Q: The target is a bacterial DUF1801 domain-containing protein.

Target sequence: MSDIKEKFSSVDDYIRSFPEDVQEILEQLRQIIKATVPEAEEVISYNMPTYKLNGQLVYFAGWKKHIALYAAGSAAKLYADELVPYLQDKGTLQFPLNQPMPFDLIRRIVLYRAQENLDTQSSKTV

Starting nanobody, numbered sequentially along the chain: QVQLVESGGGLVQAGGTLKLSCAASGSIASSIIMAWYRQAPGKQRELVASIDNVDTTFYADSVKGRFTISKDNAENTLYLRMNSLKPEDTAVYYCKALRIIGGRRVSYWGQGTQVTVSS

The two are predicted to dock like this:
Amino acid sequence: MSDIKEKFSSVDDYIRSFPEDVQEILEQLRQIIKATVPEAEEVISYNMPTYKLNGQLVYFAGWKKHIALYAAGSAAKLYADELVPYLQDKGTLQFPLNQPMPFDLIRRIVLYRAQENLDTQSSKTV
Amino acid sequence: QVQLVESGGGLVQAGGTLKLSCAASGSIASSIIMAWYRQAPGKQRELVASIDNVDTTFYADSVKGRFTISKDNAENTLYLRMNSLKPEDTAVYYCKALRIIGGRRVSYWGQGTQVTVSS
């Protein structure tokens, strides 16, 4: 296997690239997704943790001052008031690292996205 | 300000069981993550297990299936039940609490408790 340049080959490697306290937060996010949707496939895509369940489910990234969660779908309509502090223009959710992480809200978003994907039978890549 | 005090360490034969406790001087419900770390002689400190404020747990591969993290918010105590102990589990075990205070991430550490597993 050729090593061309540094990239993450696993979610473990991705998480280890962060400062210790951020690793803890990212690991809890990872575990929430895995506990909520045990059947989801965990991979690295676009060099970040990615989860698939009958198509794209969610993916997340750590940044200098926040964690981004890419999961918008119809969940943005359902939880609009709760999502307002975190919602960005493109439907990306950003959770500041200097604020308490709303793990319960994240769990509910992941669950909703999983149910939405399972209800949809239009995926051509099944 | 939170002070963390570990207890329950000691000498135990391989295959044995220990239960570590971490008593906090303040509410642990305010911590977004509580964790156990360990450091063996000559090695870097490593995360063993963690639990968040919605009770989602994480375990290092080396301890999964043998160790159980839990907490009791009413008693302000974090626990680590360690079953099927192996000599490689010998280390100082540290309790850690991660909180957000004044818009800053703040880590509180205990002083550690020694666990020694003899073969």

A: All structures and binding effects here are computed predictions, not experimental measurements.

Q: What happens in the first round, with p.Ile33Leu + p.Val54Asp + p.Leu98Val?

A: Computed binding drops sharply, and the nanobody cannot be placed reliably. Its Ile33 (CDR1) originally lies against target Glu24, Ile25, Gln28 and Phe103, its Val54 (CDR2) against Phe103 and Asp104, and its Leu98 (CDR3) against Asp21 and Ile25. An aspartate near target Asp104 could be repelled, but no mutation can be blamed individually. The starting design remains the baseline.

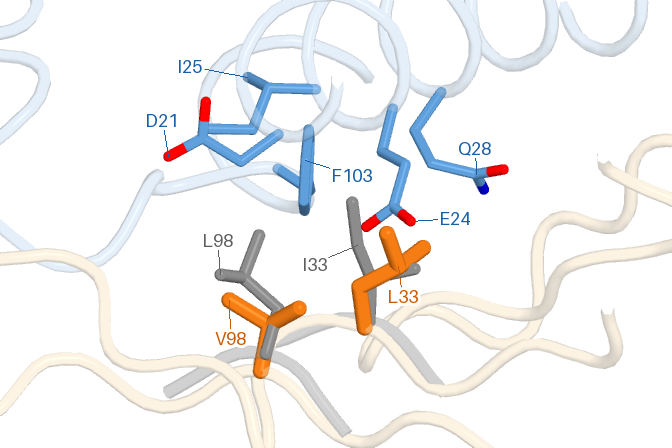
The p.Ile33Leu and p.Leu98Val mutations are overlaid on the earlier pose near target Ile25 and Phe103, with old side chains gray, new ones orange and target residues blue. These views use one predicted model apiece and draw its polar contacts as dashes; the text counts only contacts that most of the models share.

Q: What about p.Ile32Leu in CDR1?

A: It scores above the baseline and is kept. The binder's isoleucine touches target Ile25 and Pro100, whereas leucine retains Ile25 and trades Pro100 for Met101 and Phe103. Branching farther from the backbone probably suits this hydrophobic patch.

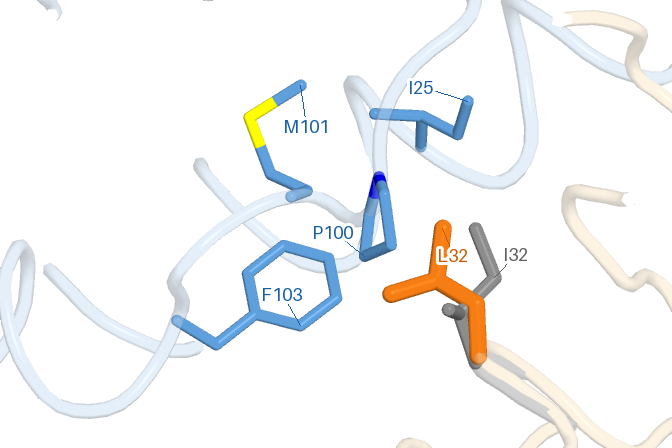
The p.Ile32Leu mutation is shown with target Ile25, Pro100, Met101 and Phe103.

Q: And p.Arg105Tyr in CDR3?

A: The variant is predicted to bind far worse, with no dependable pose. The arginine rests against target Leu97 and forms a salt bridge with Asp21. Tyrosine cannot supply that positive charge, a likely reason for the loss.

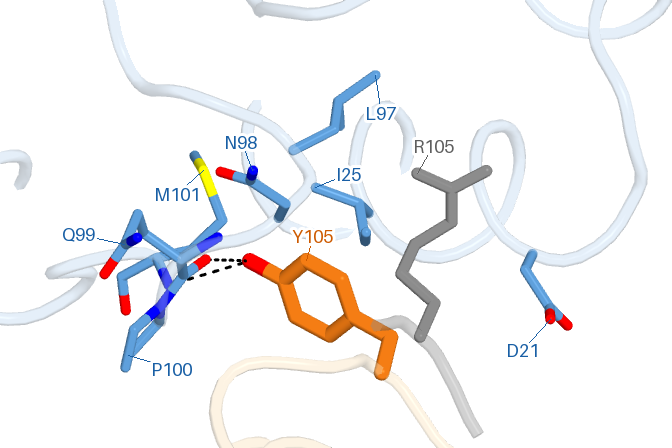
The p.Arg105Tyr mutation appears near target Asp21 and Leu97.

Q: How does p.Val54Ile fare?

A: Computed binding goes up, and this becomes the baseline. Like valine, isoleucine contacts target Phe103, Asp104 and Arg107, but it also reaches the target's Ile32. Hydrogen bonds to Arg107 from binder Thr56 and the backbone of position 54 disappear, so the added nonpolar packing seems to outweigh them.

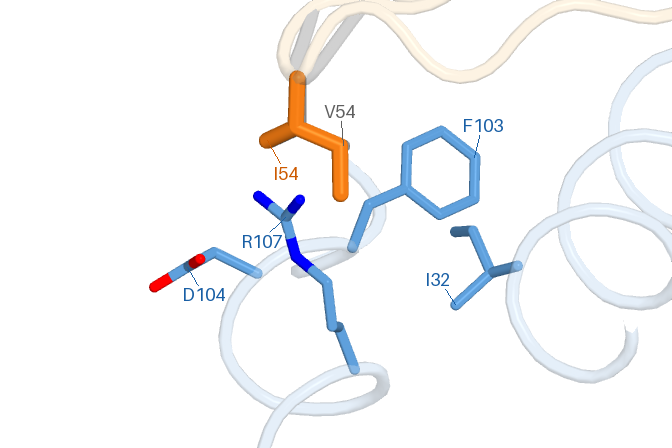
The p.Val54Ile mutation is shown among target Ile32, Phe103, Asp104 and Arg107.

Q: What does p.Ile100Val do in CDR3?

A: It scores about level with the baseline and is not adopted. Both side chains lie against target Gln99 and Pro100, suggesting that isoleucine's extra carbon adds little here.

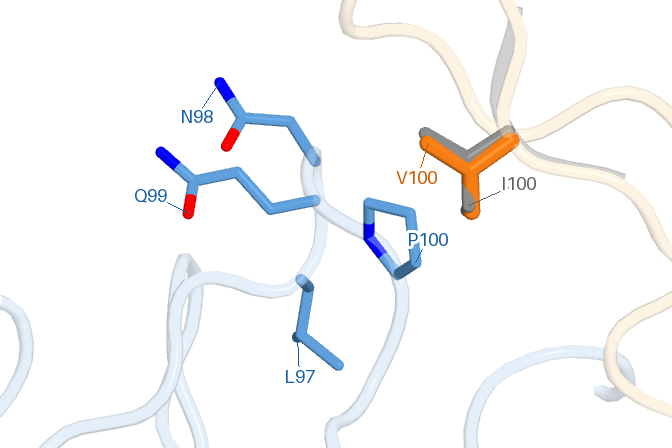
The p.Ile100Val mutation appears beside target Gln99 and Pro100.

Q: And p.Ser107Asn, also in CDR3?

A: Computed binding is essentially unchanged, so the baseline stands. The serine has no consistent partner, while the longer asparagine makes a hydrogen bond to target Asp21. That bond may merely replace one with water.

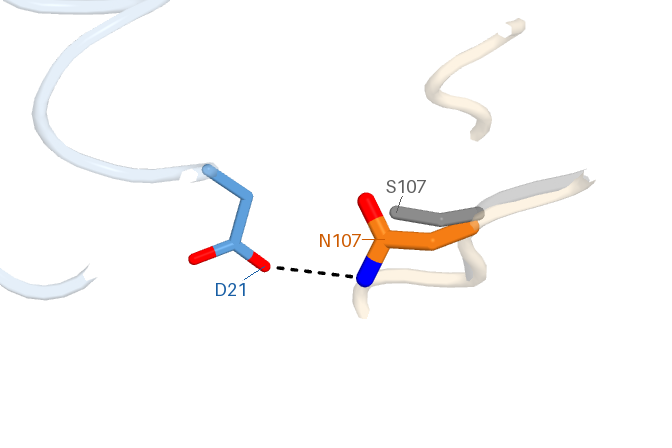
The p.Ser107Asn mutation is shown with target Asp21.

Q: What follows from p.Ala35Lys in CDR1?

A: It scores far below the baseline, and its placement is uncertain. The alanine only grazes target Glu24. Lysine offers a complementary charge, but may not fit where binder Ile33, Tyr37 and Lys96 already surround that glutamate.

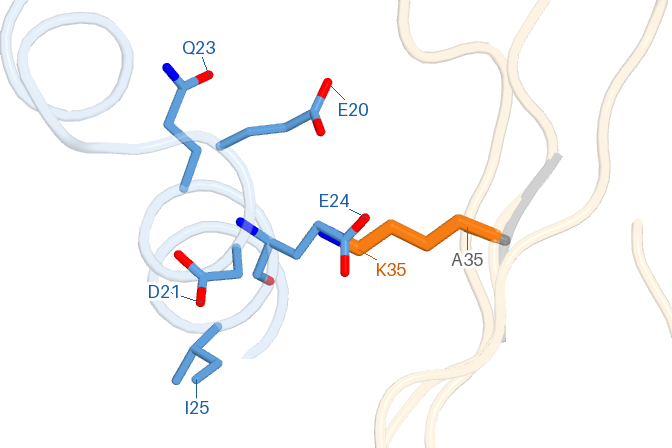
The p.Ala35Lys mutation is overlaid on the earlier pose near target Glu20, Asp21 and Glu24.

Q: How about p.Phe58Tyr in CDR2?

A: Computed binding falls steeply, and no reliable pose emerges. The phenylalanine ring lies against target Glu27 and Gln31. Tyrosine only adds a hydroxyl, and those contacts do not explain so large a loss.

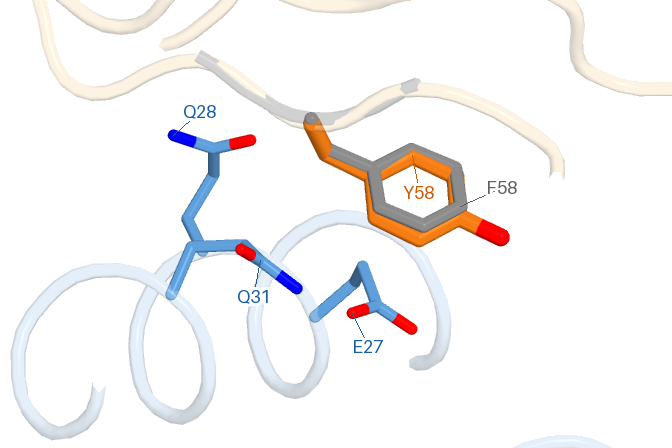
The p.Phe58Tyr mutation is overlaid on the earlier pose beside target Glu27, Gln28 and Gln31.

Q: What comes of p.Thr56Leu + p.Leu98Gln + p.Ile100Phe?

A: The combination is predicted to bind much worse, with no convincing arrangement. Binder Thr56 (CDR2) normally touches target Gln31 and Ile32, with a backbone hydrogen bond to Gln28. Glutamine at 98 puts a polar group where leucine meets target Ile25, and phenylalanine at 100 adds bulk by target Pro100. Any of the changes could be responsible.

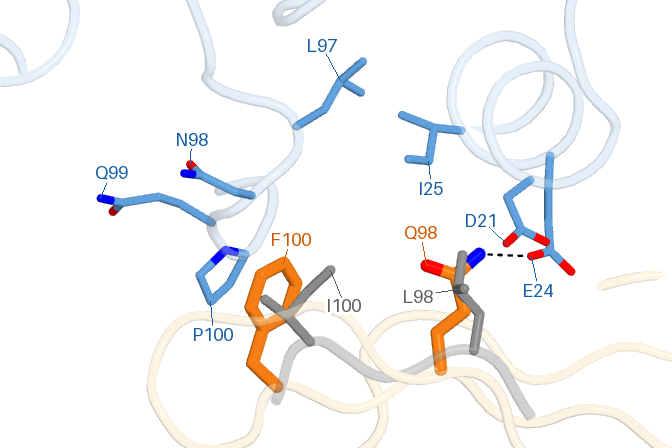
The p.Leu98Gln and p.Ile100Phe mutations appear near target Asp21, Ile25, Gln99 and Pro100.

Q: And p.Val106Tyr in CDR3?

A: It scores below the baseline. Neither residue touches the target consistently, so contacts offer no explanation, though the larger ring might disturb the loop.

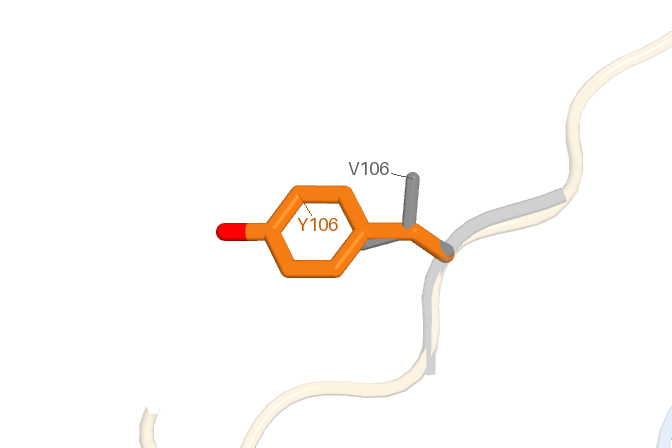
The p.Val106Tyr mutation is shown with no target residue close enough to draw.

Q: What about p.Ser50Thr + p.Ile54Tyr + p.Gly103Leu?

A: Computed binding goes down greatly, leaving the pose unresolved. In the baseline, binder Ser50 (CDR2) hydrogen-bonds to target Gln28, Ile54 nestles between target Ile32 and Phe103, and Gly103 (CDR3) brushes target Asn98. Each replacement is larger, so crowding is plausible, but their effects cannot be separated.

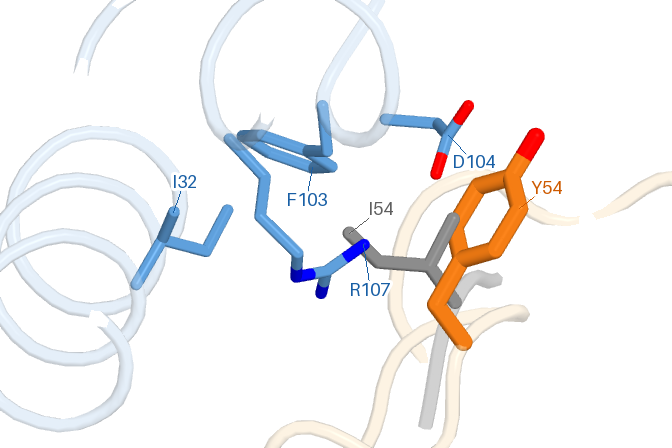
The p.Ile54Tyr mutation appears among target Ile32, Phe103, Asp104 and Arg107.

Q: How does p.Ile54Leu compare?

A: It lands far below the baseline in score and cannot be positioned with confidence. Leucine matches isoleucine in size, yet may fit differently against target Ile32, Phe103, Asp104 and Arg107. Valine and isoleucine both branch next to the backbone, and this site appears to prefer that shape.

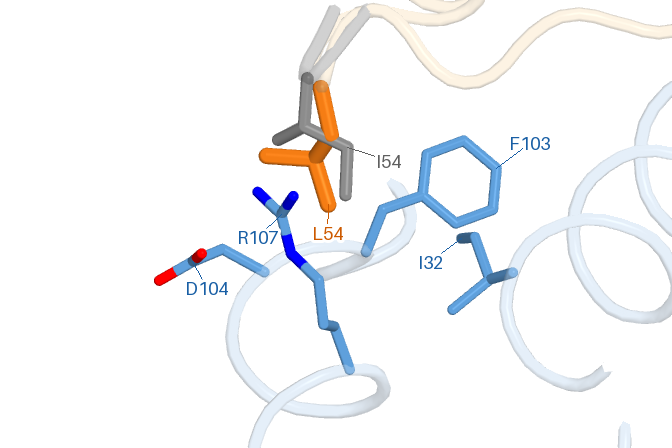
The p.Ile54Leu mutation is overlaid on the earlier pose by target Ile32, Phe103, Asp104 and Arg107.

Q: What happens with p.Phe58His?

A: Much worse binding is predicted, without a trustworthy pose. Histidine's smaller, more polar ring may cover target Glu27 and Gln31 less well, although tyrosine's result shows that size cannot be the whole story.

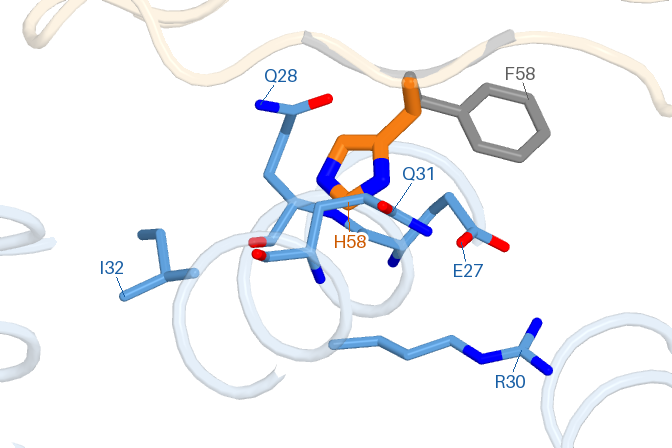
The p.Phe58His mutation is overlaid on the earlier pose near target Glu27 and Gln31.

Q: And p.Arg104Tyr in CDR3?

A: Computed binding goes down heavily, and the placement is again unreliable. The arginine only skims target Asn98, too little to explain this. Its charge or its influence on the loop may matter.

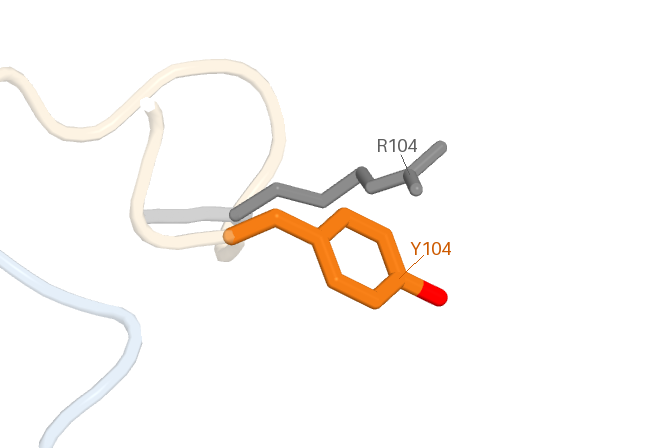
The p.Arg104Tyr mutation is shown with no target residue within drawing range.

Q: What does p.Phe58Tyr + p.Arg99Gln + p.Ser107Asn give?

A: This variant is predicted to bind better and becomes the baseline. Binder Tyr58 preserves the contacts with target Glu27 and Gln31, while Asn107 touches and hydrogen-bonds to target Asp21. At position 99 in CDR3, neither arginine nor glutamine has a lasting target contact. Individually, Tyr58 scores far lower, Asn107 is neutral and Gln99 is untested, so the gain belongs to the combination, and the contacts do not fully explain it.

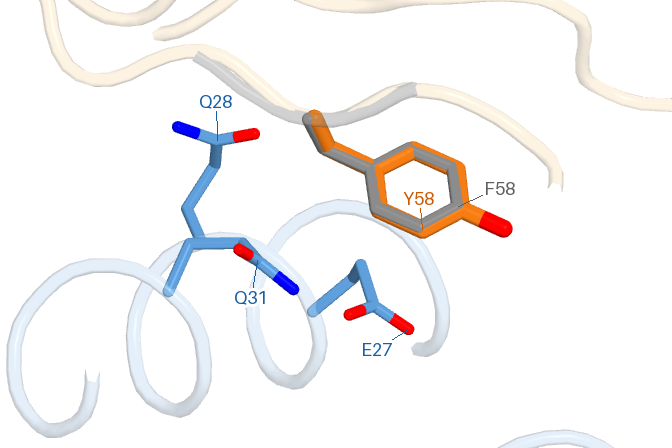
The p.Phe58Tyr mutation appears beside target Glu27, Gln28 and Gln31.

Q: How does p.Ile100Val fare on this baseline?

A: Computed binding again holds about steady, and isoleucine stays. Valine keeps the contacts with target Gln99 and Pro100 and adds Asn98, with no evident benefit.

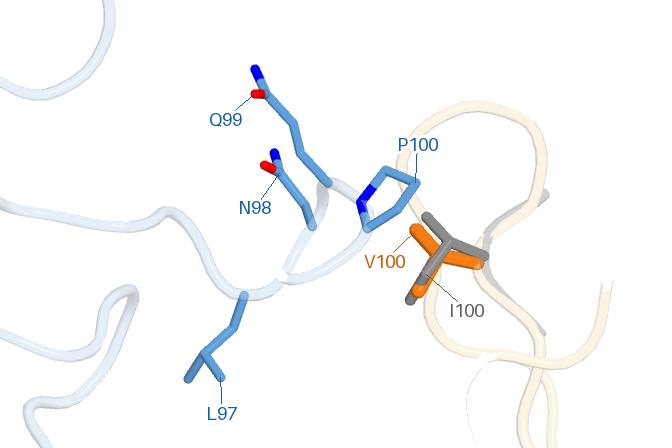
The p.Ile100Val mutation is shown with target Asn98, Gln99 and Pro100.

Q: Which design is best overall?

A: The one carrying p.Ile32Leu + p.Val54Ile + p.Phe58Tyr + p.Arg99Gln + p.Ser107Asn. It scores far above the start, with a confidently modelled interface.

Final sequence: QVQLVESGGGLVQAGGTLKLSCAASGSIASSLIMAWYRQAPGKQRELVASIDNIDTTYYADSVKGRFTISKDNAENTLYLRMNSLKPEDTAVYYCKALQIIGGRRVNYWGQGTQVTVSS

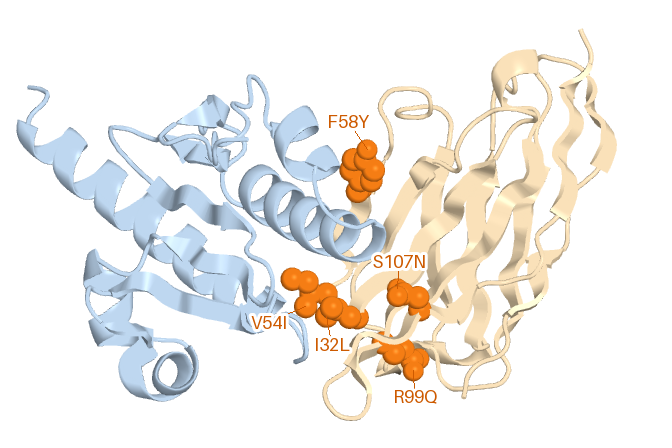
The whole final complex shows the target in pale blue, the binder in pale orange and the changed side chains as orange spheres.

Q: What does this target want from a binder?

A: The predictions favor closely fitted aliphatic side chains over target Ile25, Ile32, Met101 and Phe103: leucine at binder position 32 and isoleucine at 54, alongside the retained Ile33 and Leu98. Either isoleucine or valine suits binder position 100, against target Pro100.

The target's acidic stretch is met by positive and polar groups. Binder Arg45 pairs with Glu20, Arg105 with Asp21 and Lys96 with Glu24, which also accepts a hydrogen bond from binder Tyr37. Binder Ser50, Asp52 and the Thr56 backbone hydrogen-bond to target Gln28. Over target Glu27 and Gln31, binder position 58 takes phenylalanine, or tyrosine when accompanied by Gln99 and Asn107.

In the binder, the predictions argue against lysine at 35, leucine at 54, histidine or an unaccompanied tyrosine at 58, and tyrosine at 104, 105 or 106.